# Tuning a nanobody against an HPr family phosphocarrier protein

The target was an HPr family phosphocarrier protein from Haloferacales: MERVVTVVPEDGLHARPAAKFVETAGEYEARVTVEPVDESRPAVAADSMLAVTGLGIKGGNSVKLVADGDDAEAVLDALEAVLTETVDESQ

The starting nanobody, numbered sequentially along its chain, was: QVQLVESGGGSVQAGGSLRLSCAASGNTFGILYMGWFRQGPGKEREGVASINIPKGIAYYTDSVKGRFTISQDNAKNTIYLQMNSLKPEDTAMYFCAGEQKSYDSDGDVLFSIYWGRGTQVTVSS

Co-folded model of the target and the binder:
């Protein structure tokens, strides 16, 4: 099951937005990967902080999420919500 | 707080095999990923293989698929990298990495990244 999401947080997949994304992915049983839509980098495990931050995804970039497992739709819904929320740097 | 120690590096002829080990010690609660990175002469460090410790799911970079196998022994807090059909291009310093989840006093999630000192692998033609 696949979903394309445009990343809203200005920091992209770095710092607190990345930590929230990775924690959320890890709460589900599905195997989840994330990759830039332009395929400039290979897909990586969505529940690895090192792998996700290594992609260099910025706000306004689009990513493809791929989930395989019984809870695939649920994890994609949760991850899309994380990627489309505005996050303040004051935290 | 977590120490990672690699072993098993060395020199081997092309076509040979080596098995790397990485043992984690210290406060290992919450380790989610362990894996292998490598840095060859004049190259950037690149990911080789990783494993999600609780789920047992392994990931590999394309250039090692079918030749390298990552595995774990959770009783020993150790991962292994079985490297078969080695090529001169596999020559590099191999680093173990670990990723640990914890929570701060406010309940916010934190991720800590740990690196070993590396073990040299040299493959001669």
């Amino acid at each position: 099951m696949e979903r394309v999401v445009t990343v809203v947080p200005e920091d992209g997949l770095h710092a607190r937005p990345a930590a929230k994304f990775v924690e959320t992915a890890g709460e589900y049983e599905a195997r989840v990967t994330v990759e830039p839509v332009d395929e400039s980098r290979p897909a990586v495990a969505a529940d690895s902080m090192l792998a996700v931050t290594g992609l260099g995804i910025k706000g306004g970039n689009s990513v493809k999420l791929v989930a395989d497992g019984d809870d695939a739709e649920a994890v994609l819904d949760a991850l899309e919500a994380v990627l489309t929320e505005t996050v303040d740097e004051s935290q | 707080q977590v120490q990672l120690v690699e072993s098993g590096g060395g020199s081997v002829q092309a076509g040979g095999s080596l098995r790397l080990s990485c043992a984690a010690s210290g406060n290992t609660f919450g380790i989610l990923y362990m894996g292998w990175f490598r840095q060859g002469p004049g190259k950037e460090r690149e990911g080789v293989a990783s494993i999600n410790i609780p789920k047992g799911i392994a990931y590999y970079t394309d250039s090692v698929k079918g030749r390298f196998t990552i595995s774990q022994d959770n009783a020993k807090n150790t991962i292994y990298l079985q490297m078969n059909s080695l090529k001169p291009e596999d020559t590099a310093m191999y680093f173990c990495a670990g990723e640990q989840k914890s929570y701060d006093s406010d309940g916010d999630v934190l991720f800590s990244i740990y690196w070993g000192r590396g073990t040299q692998v040299t493959v001669s033609s």

Every structure and outcome here reflects a computer's prediction of the interface, and none was measured at the bench.

## V to A at position 109

For this binder, swapping V to A at position 109 in CDR3 was predicted to be binding-neutral. Valine had rested against the target's helical residues A19 and E23, while the shorter alanine reached only E23. That loss appeared tolerable, and the starting sequence remained the working design.

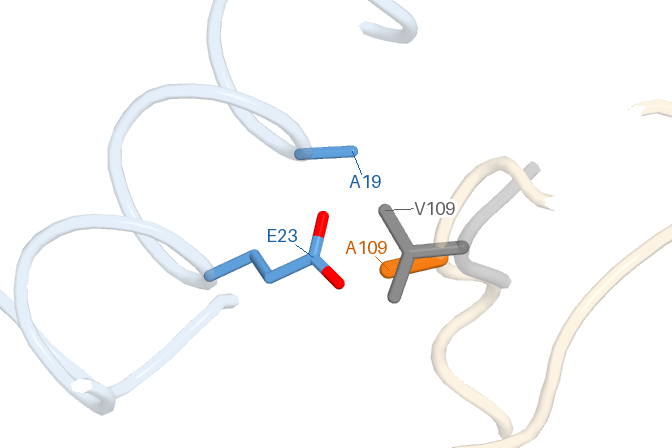
V to A at position 109 beside target A19 and E23, with the old side chain in gray, the new one in orange and target residues in blue. In every panel, a dashed line is a polar contact in that particular model; a bond that most other predictions lack is treated as absent in the text.

## Y to I at position 103

With Y to I at position 103, the modelled association seemed to hold. This CDR3 tyrosine had hydrogen-bonded to target E23. Isoleucine, which has no polar group, made no lasting contact, and binder V109 also slipped off target A19. The hydrogen bond looked dispensable, but with nothing gained, tyrosine stayed.

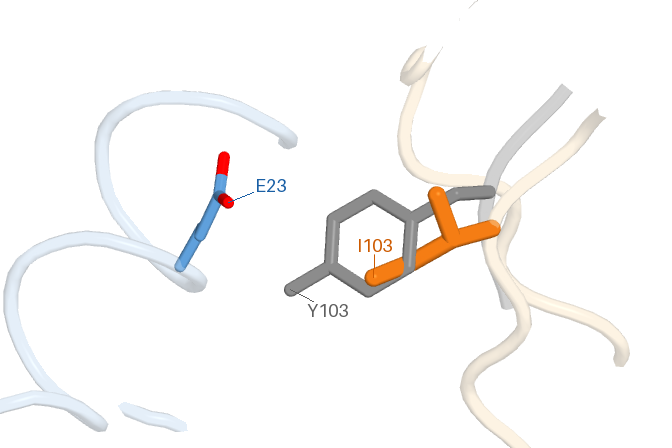
Y to I at position 103, with target E23.

## A to T at position 58

The computed verdict on A to T at position 58 was stabilizing for binding. Both residues only grazed target R31, so direct contacts did not explain it. Elsewhere, binder K55 gained a hydrogen bond to the backbone of target A25 and settled against G26, while binder Y33 lost its hydrogen bond to target D47. The branched threonine may have subtly repositioned CDR2. This mutant became the working design.

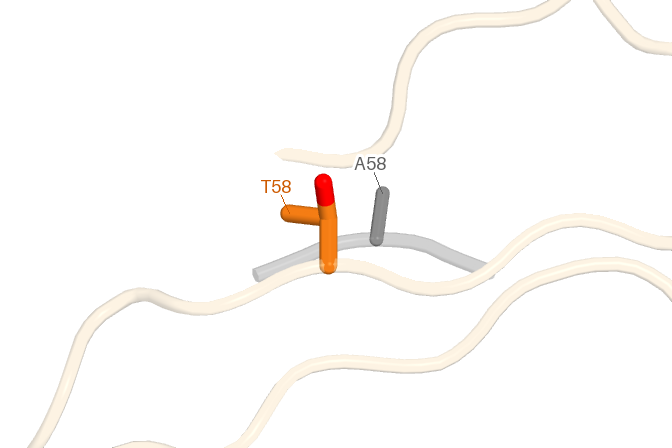
A to T at position 58, with no target residue near enough to draw.

## D to W at position 108

Swapping D to W at position 108 in CDR3 was predicted to leave binding about the same. Aspartate had formed a salt bridge with target R16, and tryptophan lay against that arginine instead. Aromatic rings can pair well with arginine, so one interaction may have replaced the other. The working design kept aspartate.

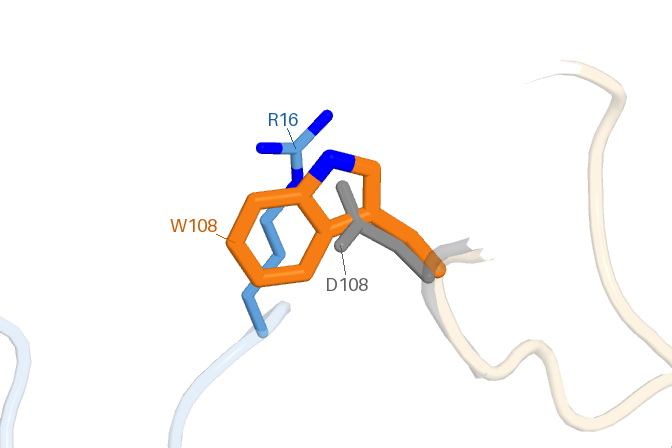
D to W at position 108, with target R16.

## E to W at position 99

With E to W at position 99, the predicted association deteriorated sharply. This CDR3 glutamate had nestled against target S48 and M49, hydrogen-bonding to S48 and to the backbone of M49 and L50. The mutant could not be placed on the target with confidence. A carboxylate suits exposed backbone NH groups, and bulky tryptophan probably neither fitted nor replaced those bonds. Glutamate stayed.

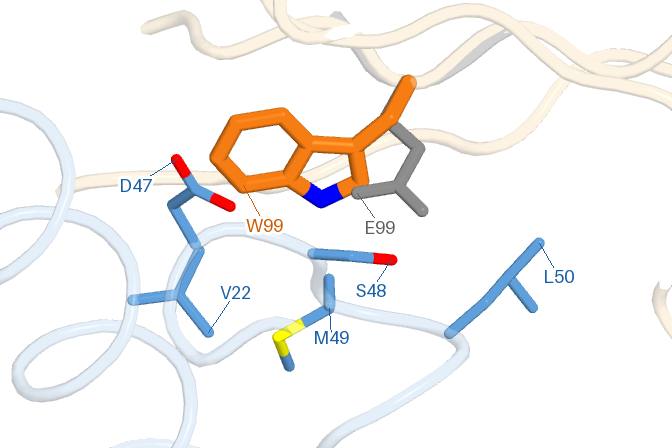
E to W at position 99, laid onto the earlier design's pose, with target V22, D47, S48, M49 and L50.

## V to A at position 109, alongside T58

In this background, V to A at position 109 was judged destabilizing for predicted binding. As before, alanine kept target E23 and lost A19. The same lost contact had been harmless earlier, so it could not by itself account for the difference. Valine was retained.

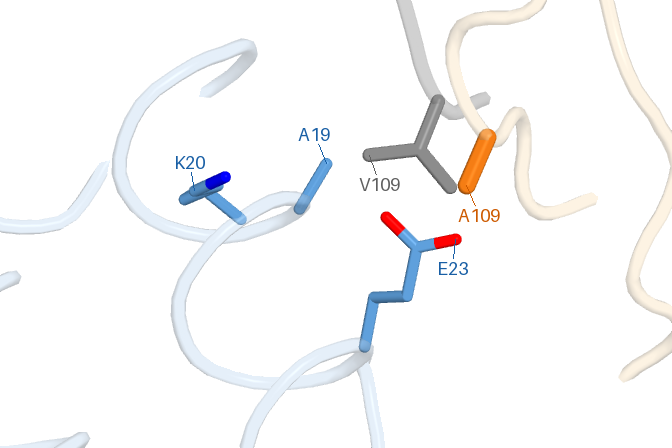
V to A at position 109, with target A19, K20 and E23.

## Y to F at position 33

For this binder, Y to F at position 33 in CDR1 was predicted to help binding. Phenylalanine covered the same target loop residues as tyrosine: A45, D47 and S48. Meanwhile, binder Y59 gained contact with target T33 and a hydrogen bond to D47. The hydroxyl of binder Y33 had already stopped bonding to D47, so removing it may have spared the cost of burying an unpaired polar group. The swap joined the working design.

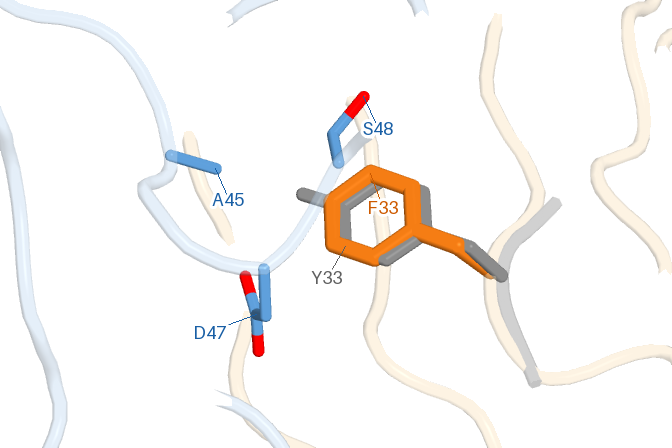
Y to F at position 33, with target A45, D47 and S48.

## F to Y at position 111

With F to Y at position 111, the computed association seemed unchanged. The CDR3 phenylalanine had leaned on target A19, V22, E23 and M49. Tyrosine kept the nonpolar partners and hydrogen-bonded to the backbone of E23, perhaps only repaying the cost of pulling its hydroxyl out of water. It was not adopted.

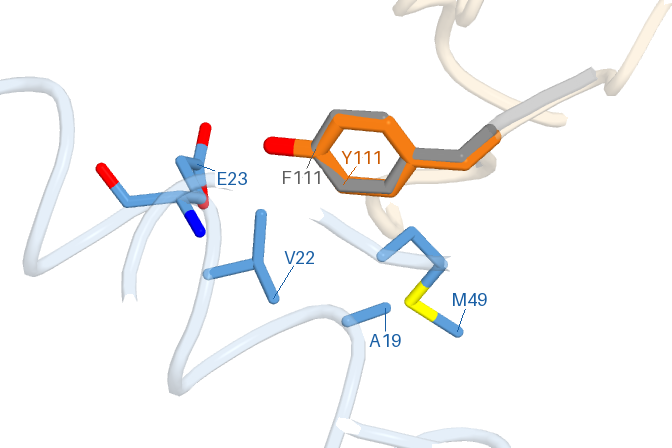
F to Y at position 111, with target A19, V22, E23 and M49.

## F to I at position 111

The modelled verdict on F to I at position 111 was neutral for binding. Isoleucine retained target A19 and M49 but lost V22 and E23, while binder I113 picked up M49. This patch apparently accepted a hydrophobic side chain with or without a ring. Phenylalanine stayed.

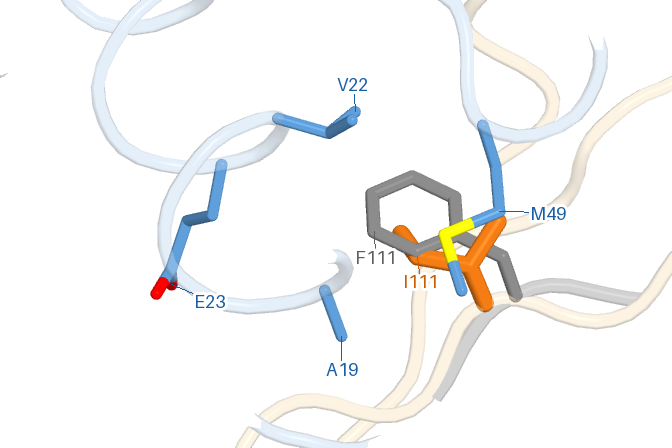
F to I at position 111, with target A19, V22, E23 and M49.

## F to E at position 33

Swapping F to E at position 33 was predicted to hinder binding severely. The ring had covered target A45, D47 and S48, whereas the glutamate mutant had no reliable bound arrangement. Losing the ring while putting a negative charge beside D47 was the likely problem, and the swap was dropped.

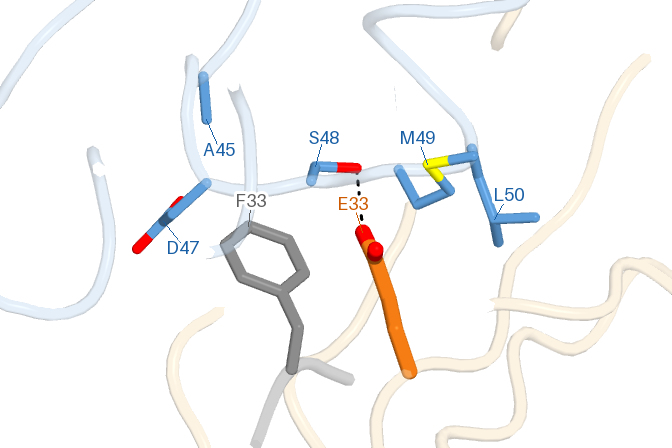
F to E at position 33, with target A45, D47, S48, M49 and L50.

## F to K at position 33

With F to K at position 33, the modelled association seemed to deteriorate. Lysine touched target D47 and S48 and formed a salt bridge with D47, but lost A45. Binder Y59 traded its D47 hydrogen bond for one to the backbone of target V32. Binder K55 also bonded to the backbone of target G26, and binder K101 paired with target E23. These new polar contacts apparently could not replace the ring, which was kept.

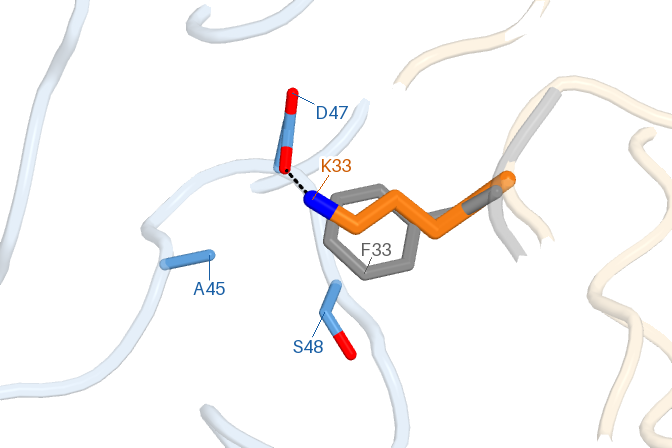
F to K at position 33, with target A45, D47 and S48.

## P to R at position 54

P to R at position 54 in CDR2 came out as stabilizing for predicted binding. Proline had made no consistent contact. Arginine reached the end of a target helix and the following loop, hydrogen-bonding to the backbone of G26 and Y28 and forming a salt bridge with E29. Its long, positive side chain likely suited both the exposed carbonyls and the acid. This mutant became the working design.

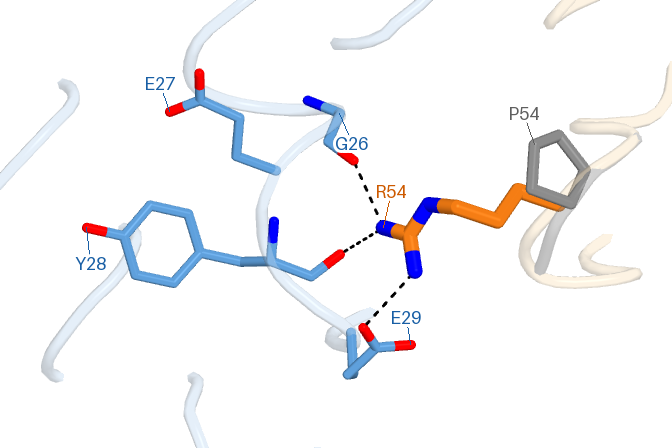
P to R at position 54, with target G26, E27, Y28 and E29.

## I to F at position 57

For this binder, I to F at position 57 was computed to be binding-neutral. The CDR2 isoleucine had lain against target R31, and phenylalanine added A30. However, binder Y59 lost its contact with target T33 and its hydrogen bond to D47. Gain and loss may have cancelled, and isoleucine stayed.

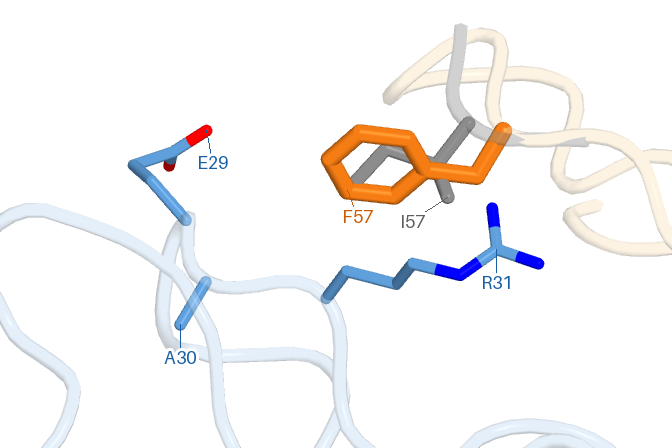
I to F at position 57, with target E29, A30 and R31.

## V to A at position 109, alongside F33, R54 and T58

With V to A at position 109, the predicted association seemed to hold. Alanine again lost target A19. Around target E23, binder K101 gained a salt bridge and binder Y103 stopped packing. Across these backgrounds, valine's extra reach looked marginally useful at most, but alanine offered no advantage and was not kept.

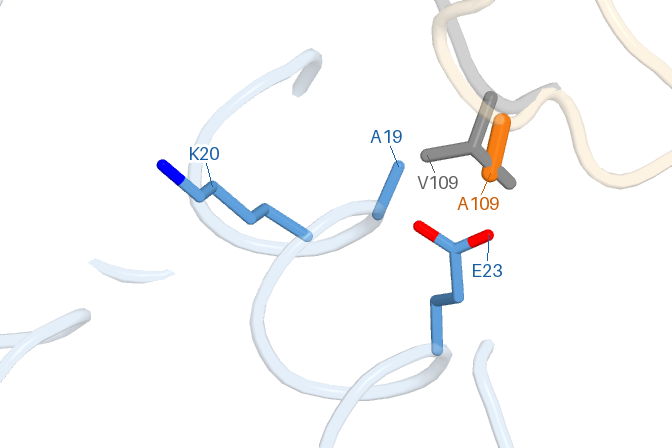
V to A at position 109, with target A19, K20 and E23.

## Y to T at position 59

The computed verdict on Y to T at position 59 was destabilizing for binding. This CDR2 tyrosine had spanned target R31, T33 and A45 and hydrogen-bonded to D47. Threonine only brushed R31 and A45, although binder D108 drew against target R16. Since the T33 and D47 contacts had vanished harmlessly in the position 57 mutant, the ring's broader coverage probably mattered more. Tyrosine stayed.

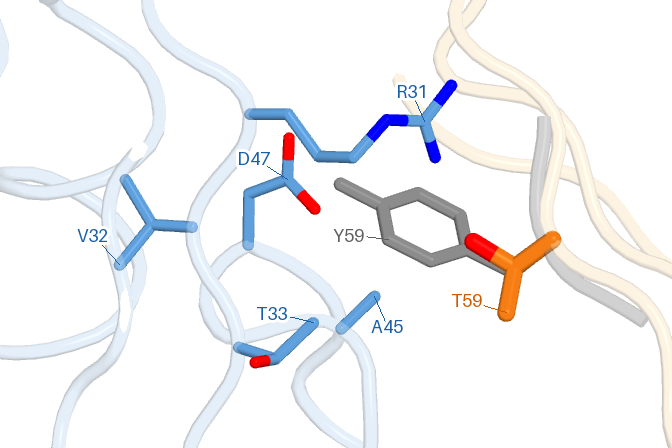
Y to T at position 59, with target R31, V32, T33, A45 and D47.

## F to S at position 33

Swapping F to S at position 33 was predicted to hinder binding. Serine lost target A45 and scarcely reached D47 and S48, and binder Y59 lost its hydrogen bond to D47. Serine was probably too small to cover this loop, and it was passed over.

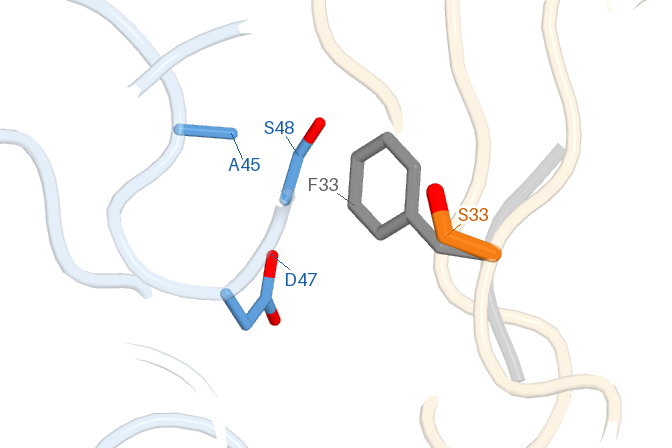
F to S at position 33, with target A45, D47 and S48.

## F to L at position 33

With F to L at position 33, the modelled association seemed to weaken. Leucine kept target D47 and S48 but missed A45. Binder K55 lost its salt bridge with D47, and binder Y59 moved its hydrogen bond from D47 to the backbone of target V32. Hydrophobicity alone seemed insufficient without a ring's reach and flat shape, so phenylalanine stayed.

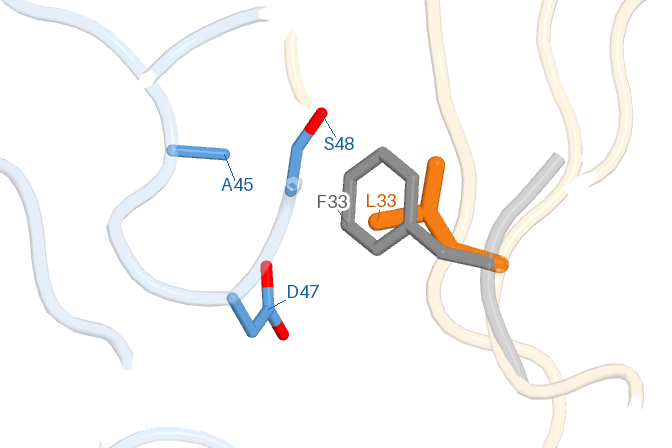
F to L at position 33, with target A45, D47 and S48.

## What this target wants from a binder

The best design combined A to T at position 58, Y to F at position 33 and P to R at position 54. It had a confidently modelled interface and was predicted to bind far better than the start.

Its sequence was: QVQLVESGGGSVQAGGSLRLSCAASGNTFGILFMGWFRQGPGKEREGVASINIRKGITYYTDSVKGRFTISQDNAKNTIYLQMNSLKPEDTAMYFCAGEQKSYDSDGDVLFSIYWGRGTQVTVSS

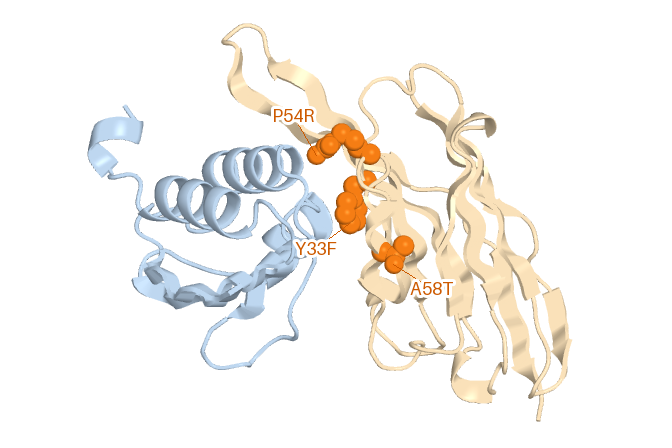
The final complex, with the target in pale blue, the binder in pale orange and the side chains that differ from the start as orange spheres.

The predictions favored an interface centered on the target's A45 to L50 stretch. Binder position 33 did best with phenylalanine over A45, D47 and S48, and position 99 with glutamate bonding to S48 and the backbone beyond. Binder N52 and K55 gave target D47 polar partners, while F37, I113 and W115 surrounded target L50, though none of these was swapped.

In CDR2, the predictions favored arginine at 54 facing target G26 to E29, tyrosine at 59 across R31 and A45, and threonine at 58, probably for an indirect effect. Positions 57, 103, 108 and 111 tolerated the alternatives tried, with 111 keeping a largely hydrophobic side chain against target A19 and M49. Valine was the safer choice at 109.

The swaps to avoid, by these predictions, were tryptophan at 99 and an acid at 33 above all, followed by other non-aromatic residues at 33 and a short side chain at 59.